# Reading a nanobody interface on an archaeal ACT domain

A lone tryptophan sits on a loop beside a sheet of valines, leucines and isoleucines. This is the binding site on our target, an ACT domain protein from an uncultured archaeon, and the binder is a nanobody of 124 residues.

Target sequence: METSVSKSNKSFPWTRVLVAIIEDRPNIIGPCCVVLGEGKINIASMHVGRIAEGRPQLMVLGIDQMVSDEIMKKFSSVPGVLSAKMVEL

Starting nanobody: QVQLQESGGGLVQAGGSLRLSCAASEHTGTIIIYGWFRQAPGKEREFVAAIEADVGTPYYADSVKGRFTISRDNAKRTQYLQMSSLKPEDTAVYYCAAWVVSRAGGGIELYKYWGQGTQVTVSS

All structures and outcomes here are computed, with each predicted complex judged at its interface, and none is measured. Numbering runs sequentially along each chain, without an antibody scheme. Mutations are always in the nanobody, whose binding loops are CDR1, CDR2 and CDR3. Each variant is compared with the working design, the best so far, and its mutations carry forward only if it takes over that role.

## Gly106 to Tyr

What does an aromatic ring do at this CDR3 position? It is predicted to be neutral. Glycine only grazes the target's Trp14, and tyrosine does the same, so the added bulk apparently finds nothing to fill.

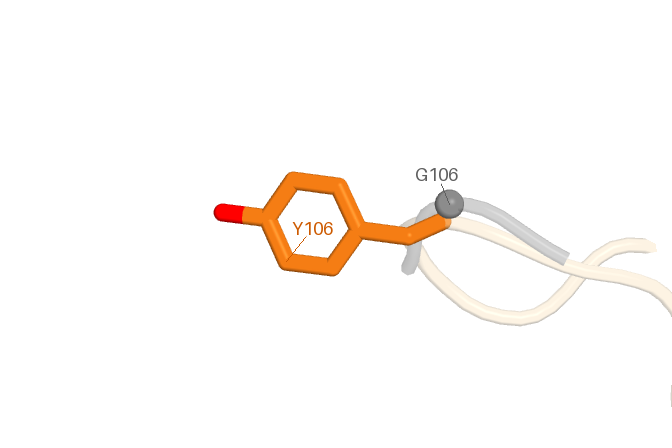
Gly106 to Tyr, with no target residue near enough to draw; close-ups show old side chains in gray, new ones in orange and target residues in blue. Dashes in these pictures mark polar contacts in a single prediction; only those that persist from model to model count as bonds in the text.

## Glu52 to Lys, Ile108 to Leu

How does a CDR2 charge reversal fare alongside a CDR3 isomer swap? The variant ranks far lower, with no reliable docked structure. Glu52 lies against the target's Ile21 and hydrogen-bonds to its Ser83, while Ile108 touches its Trp14 and Val17. Lysine may be repelled by the target's Lys85, but leucine could also be responsible.

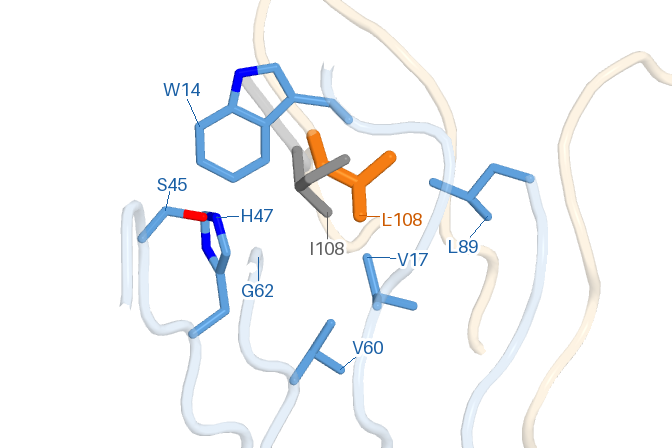
Ile108 to Leu, overlaid on the earlier pose, with target Trp14, Val17, His47 and Val60.

## Thr30 to Val, Ile108 to Pro

What follows from valine in CDR1 and proline in CDR3? Computed binding goes up, and this becomes the working design. Valine replaces threonine's hydroxyl with a methyl, keeping the target's Val87 and reaching its Leu89, which plausibly suits that nonpolar patch. Proline retains the contacts with target Trp14 and Val17 but, lacking an amide hydrogen, gives up a backbone hydrogen bond to target His47.

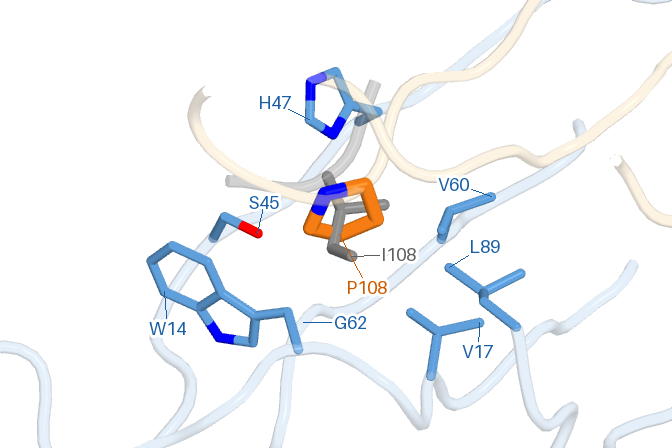
Ile108 to Pro among target Trp14, Val17, His47 and Val60.

## Gly105 to Asn, Gly107 to Pro

What happens when CDR3 gives up two glycines? The modelled interaction gets weaker. Neither new residue holds a contact, and Glu52 loses its bond to target Ser83, although Pro108 gains target Leu89 and Glu109 settles against target His47. The loop may need the backbone freedom that glycine allows.

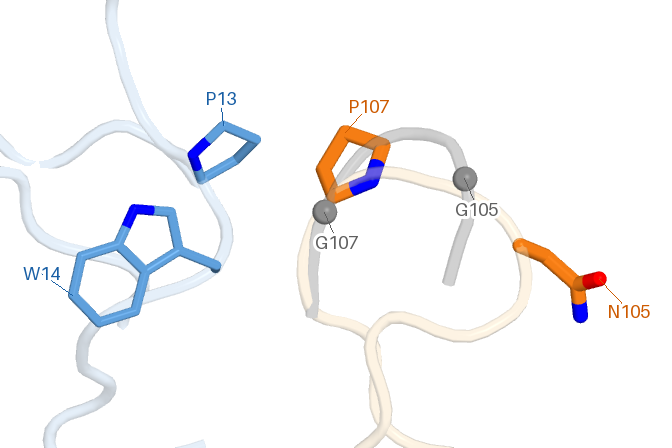
Gly105 to Asn and Gly107 to Pro near target Pro13 and Trp14.

## Pro108 to Ile

Does restoring the original isoleucine matter? The mutation is predicted to be neutral, so proline stays. Isoleucine covers the same target residues, Trp14 and Val17, and recovers the backbone bond to target His47. Since the two are interchangeable here, Val30 probably accounts for the earlier gain.

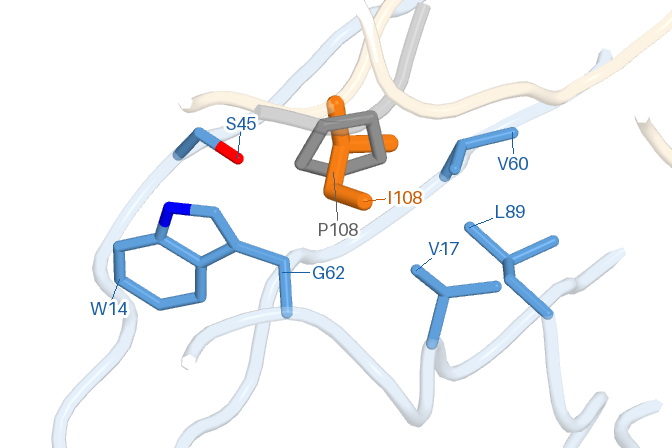
Pro108 to Ile beside target Trp14, Val17 and Val60.

## Ile33 to Val

What is the effect of trimming one carbon in CDR1? It is predicted to be tolerated, and is not adopted. In the working design Ile33 touches the target's Ile21 and Ile51; valine keeps Ile51 and trades Ile21 for Leu58, apparently an even exchange. Elsewhere, Arg103 loses its hydrogen bond to the backbone of target Trp14.

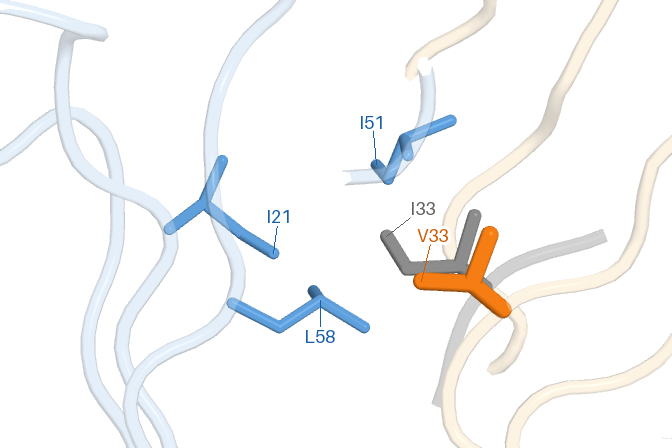
Ile33 to Val with target Ile21, Ile51 and Leu58.

## Asp54 to Gly

How does CDR2 respond to losing this acidic side chain? Computed binding stays about level. Asp54 forms a salt bridge with the target's Lys85, whereas glycine makes no lasting contact, and Arg103 again lets go of target Trp14. Salt bridges can contribute little when water competes for both charges, which may be the case here.

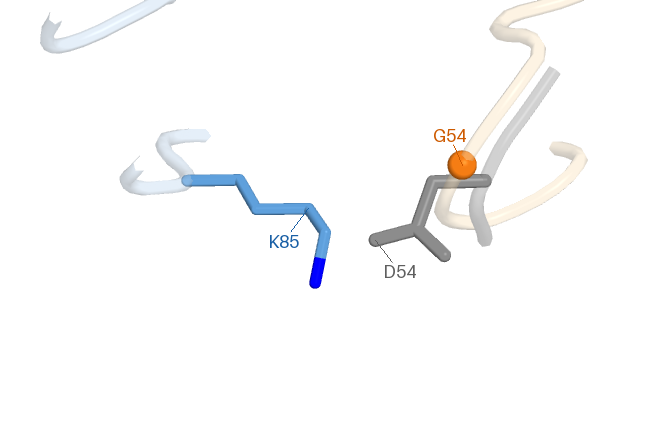
Asp54 to Gly opposite target Lys85.

## Ile33 to Val, Glu52 to Asp, Pro108 to Ile

What does one mutation in each loop add up to? The variant ranks about the same. Val33 again exchanges target Ile21 for Leu58, and the shorter Asp52 still reaches target Ile21 and Ser83. Ile108 swaps target Trp14 for Leu89 and bonds to target His47 through its backbone. The chemistry of the interface is largely preserved.

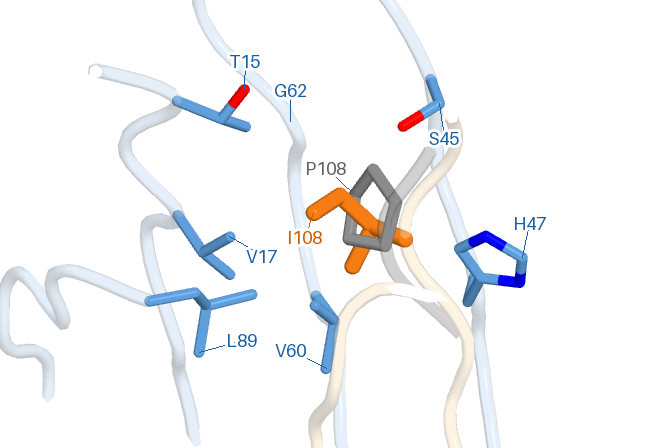
Pro108 to Ile with target Val17, His47, Val60 and Leu89.

## Glu52 to Asp, Arg103 to Ile

What if a shorter CDR2 acid accompanies a nonpolar residue in CDR3? The pair is predicted to be neutral. Asp52 now only brushes the target's Ser83 and Lys85. Ile103 replaces arginine's bond to the target's Trp14 backbone with packing against that tryptophan and Leu89, perhaps offsetting the lost polar contacts.

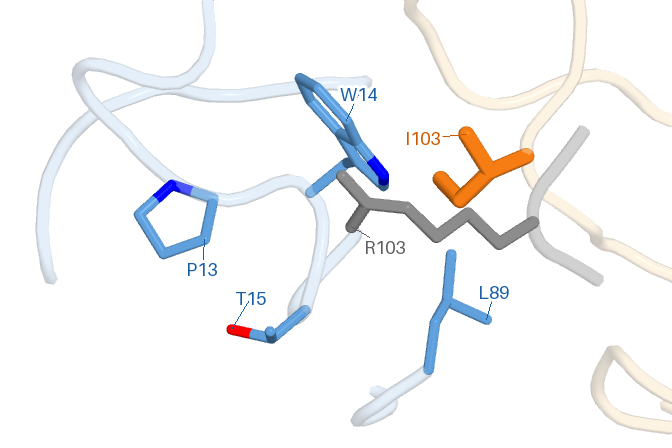
Arg103 to Ile near target Pro13, Trp14, Thr15 and Leu89.

## Tyr59 to Trp, Val101 to Gln

How do a larger CDR2 ring and a polar CDR3 residue fare? They are predicted to be severely damaging, and no dependable pose emerges. Tyr59 rests on the target's Pro56, and Val101 sits among its Val17, Val60 and Leu89. Glutamine would probably leave an amide unsatisfied in that oily patch, though tryptophan's bulk may contribute.

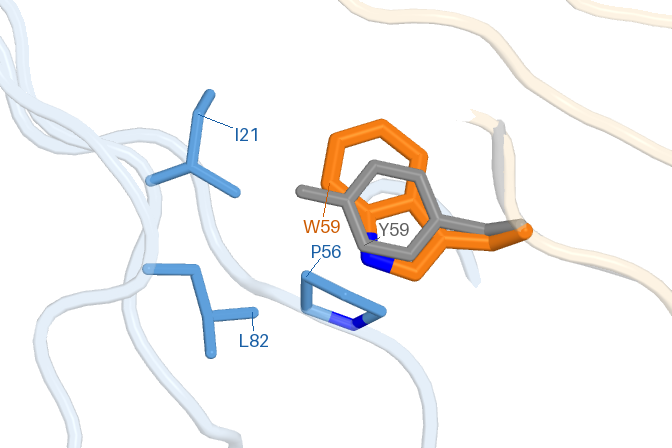
Tyr59 to Trp, overlaid on the earlier pose, with target Ile21, Pro56 and Leu82.

## Tyr59 to Lys, Arg103 to Lys

What comes of placing lysines in CDR2 and CDR3? Computed binding goes down sharply. The nanobody docks differently: position 59 leaves the target's Pro56 for its Pro13 and Trp14, while Lys103 loses arginine's backbone partner there. Repulsion between Lys59 and target Arg55 might disfavor the original pose, but the mutations are not separated.

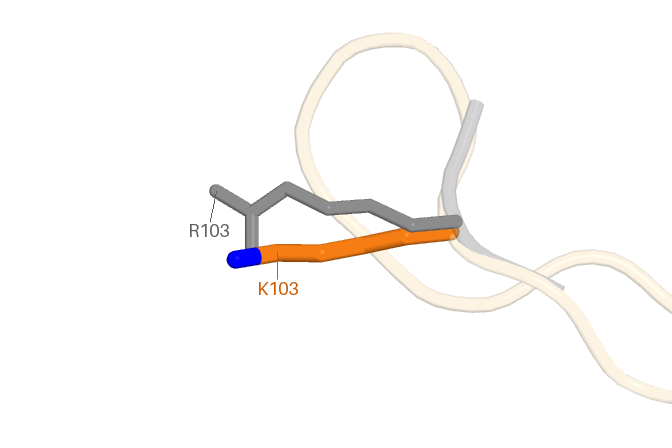
Arg103 to Lys, with the old binder overlaid on the new pose and no target residue near enough to draw.

## Val101 to Ile, Gly107 to Ser

What do two small additions to CDR3 do? The variant ranks lower. Ile101 touches the same target residues as valine (Val17, Val60 and Leu89), Ser107 gains firmer contact with target Trp14, and Pro108 picks up target Leu89. Glu52, however, loses target Ser83. The extra bulk may nudge the nanobody out of position, though the contacts alone do not explain the decline.

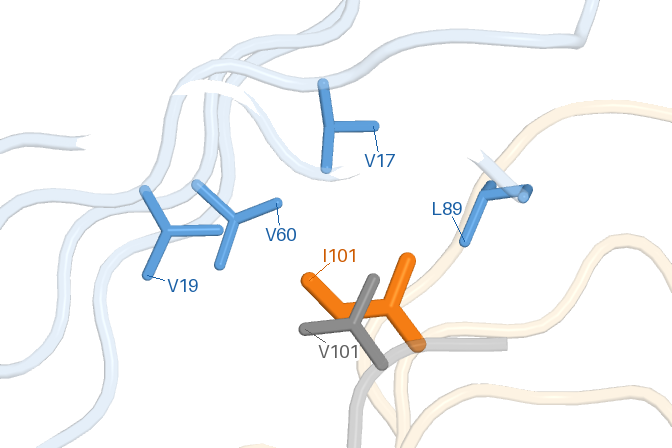
Val101 to Ile among target Val17, Val19, Val60 and Leu89.

## Glu109 to Asn, Leu110 to Tyr

What happens when these CDR3 neighbors change together? The modelled interaction gets much weaker. Asn109 drops glutamate's hydrogen bond to target His47, and Tyr110 abandons leucine's partners, target Leu58 and Val60, for Gly49. New contacts form around target Ile51, but the nanobody's Ile32, Glu52 and Pro108 each lose one. The ring may simply not fit leucine's place.

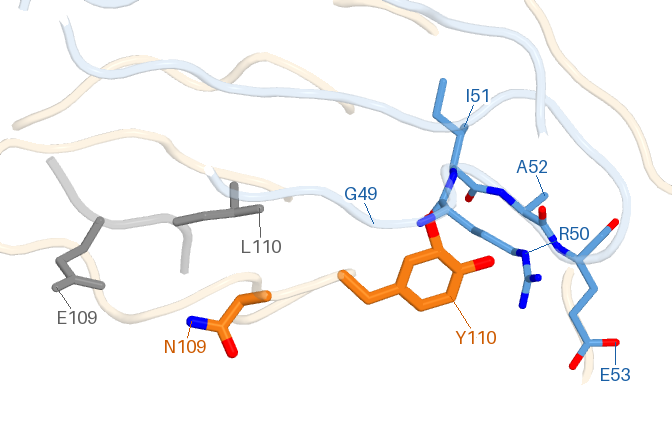
Leu110 to Tyr and Glu109 to Asn, with the old binder overlaid on the new pose, near target Gly49, Arg50 and Ile51.

## Glu52 to Pro, Tyr59 to Met

How does CDR2 take two nonpolar replacements? They are predicted to be deleterious. Pro52 still touches the target's Ile21 but cannot hydrogen-bond to its Ser83, while Met59 keeps target Pro56 and adds Ile51. Other variants tolerate a loosened Ser83 contact, so proline's constraint on the backbone may matter more, and methionine cannot be cleared.

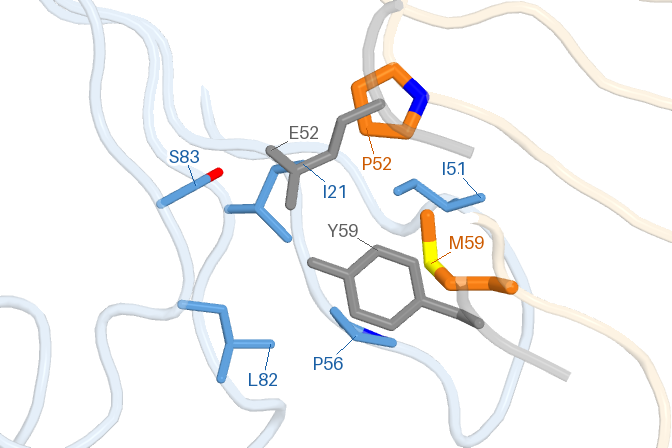
Glu52 to Pro and Tyr59 to Met with target Ile21, Ile51, Pro56 and Ser83.

## Glu52 to Asp, Ala53 to Trp, Tyr59 to Asn

What results from three mutations within CDR2? Together they are predicted to be beneficial, giving a new working design. Where alanine has no steady partner, Trp53 spreads over the target's Val19, Lys85 and Val87. Asn59 exchanges packing on target Pro56 for a hydrogen bond to Arg55. Asp52 loses glutamate's contacts, and Arg103 releases target Trp14. The nonpolar surface that tryptophan covers is a likely source of the gain, but no variant isolates it.

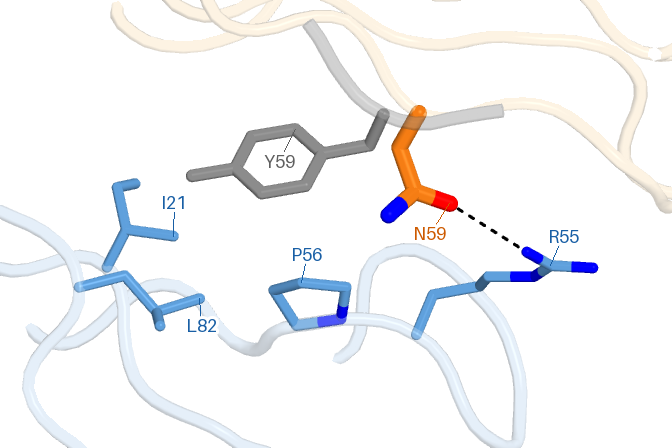
Tyr59 to Asn near target Ile21, Arg55, Pro56 and Leu82.

## Val101 to Ile, Pro108 to Tyr, Leu110 to Asp

How does CDR3 fare with two larger residues and an acid? Computed binding goes down steeply, and the pose shifts. Ile101 keeps target Val60 and Leu89. Tyr108 extends from target Val17 to His47, Val60 and Gly62, hydrogen-bonding to His47 and the Val60 backbone. Asp110, however, leaves target Leu58 and Val60 and only skims His47. Putting a charge in leucine's nonpolar site plausibly outweighs tyrosine's new contacts.

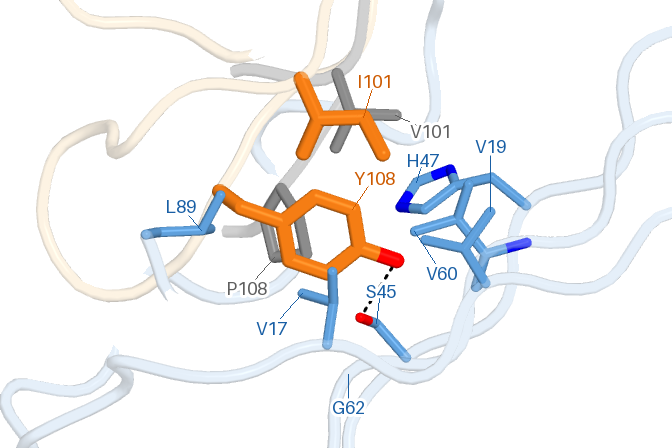
Pro108 to Tyr and Val101 to Ile with target Val17, His47, Val60 and Leu89.

## Ile33 to Val

What does this CDR1 trim do in the present working design? It is predicted to be advantageous, and is carried forward. Both side chains touch the target's Ile51 and Leu58, while Val101 regains target Val17 and Leu110 loses target Leu58. The same mutation is neutral earlier, so the remodelled CDR2 may leave the smaller residue better seated.

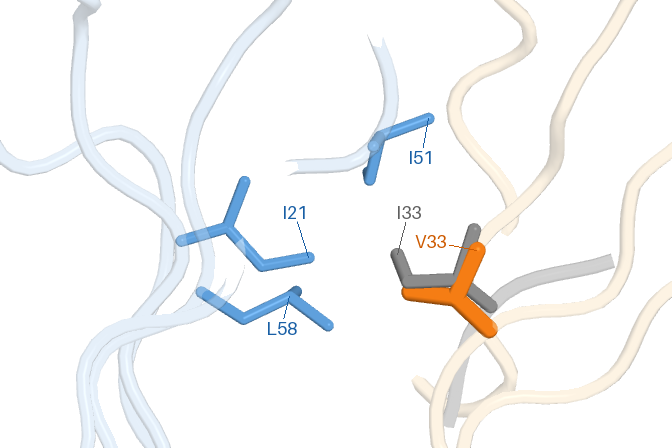
Ile33 to Val beside target Ile21, Ile51 and Leu58.

## Asn59 to Leu, Val101 to Phe

What do leucine in CDR2 and phenylalanine in CDR3 bring? The variant ranks far lower and yields no trustworthy pose. Asn59 now only grazes the target's Arg55 and Pro56, whereas Val101 nestles against its Val17, Val60 and Leu89. Phenylalanine is probably too large for that site, although leucine's role is unresolved.

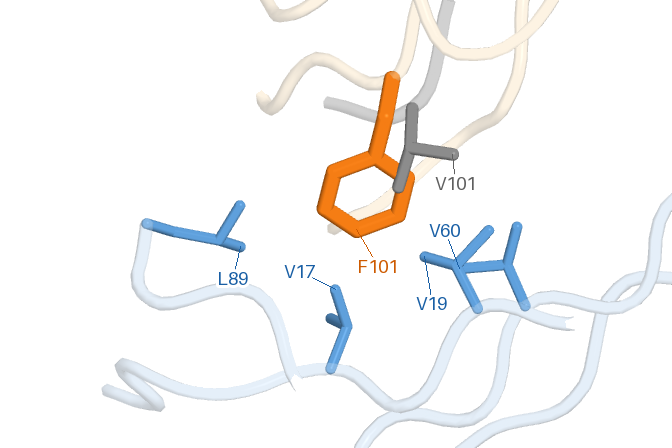
Val101 to Phe among target Val17, Val19, Val60 and Leu89.

## Val33 to Leu, Leu110 to Met

What happens with longer nonpolar side chains in CDR1 and CDR3? The modelled interaction gets weaker. Leu33 keeps target Ile51 and Leu58, and Met110 adds target Leu58 to Val60. No lost contact explains the result; crowding around Leu58 is one possibility.

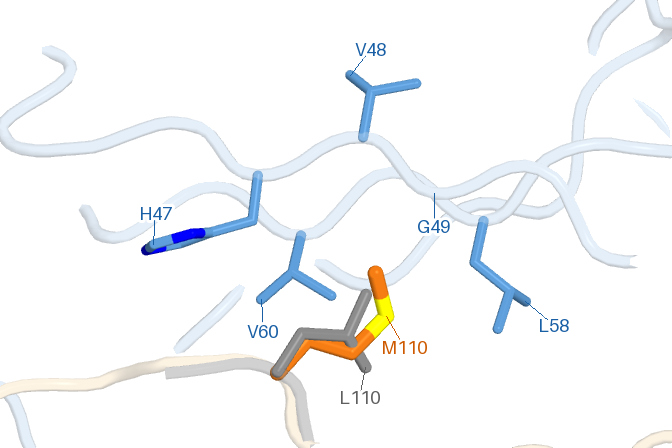
Leu110 to Met with target His47, Gly49, Leu58 and Val60.

## The resulting design

The best design carries Thr30 to Val, Ile33 to Val, Glu52 to Asp, Ala53 to Trp, Tyr59 to Asn and Ile108 to Pro. It ranks far higher than the start, and its interface is predicted with confidence.

Final nanobody: QVQLQESGGGLVQAGGSLRLSCAASEHTGVIIVYGWFRQAPGKEREFVAAIDWDVGTPNYADSVKGRFTISRDNAKRTQYLQMSSLKPEDTAVYYCAAWVVSRAGGGPELYKYWGQGTQVTVSS

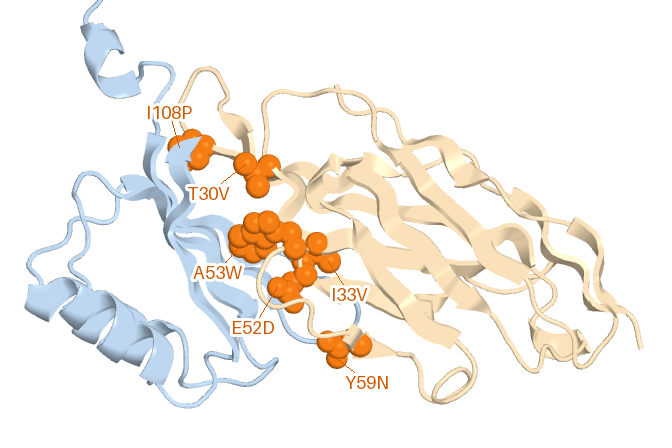
The final complex, with the target in pale blue, the nanobody in pale orange and mutated side chains as orange spheres.

## What this target wants

The predictions favor compact nonpolar side chains against the target's sheet. The nanobody's Val30 meets target Val87, Val101 meets Val17, Val60 and Leu89, and Leu110 meets Val60. Its Ile32, Val33 and Trp99 gather around target Leu58. The best design also places a large aromatic at position 53, across target Val19, Lys85 and Val87, while framework Phe47 and Tyr60 hold the target loop containing Arg55.

There is latitude at nanobody position 108 (proline or isoleucine), at 52 (glutamate or aspartate) and, where tested, at 54, 103 and 106.

The predictions disfavor larger or polar residues at 101 and 110, lysine at 52 or 59, proline at 52, and replacing Gly107. Each warning comes from combined mutations, so individual blame remains uncertain. Across these models, a side chain's fit appears to matter more than how many neighbors it touches.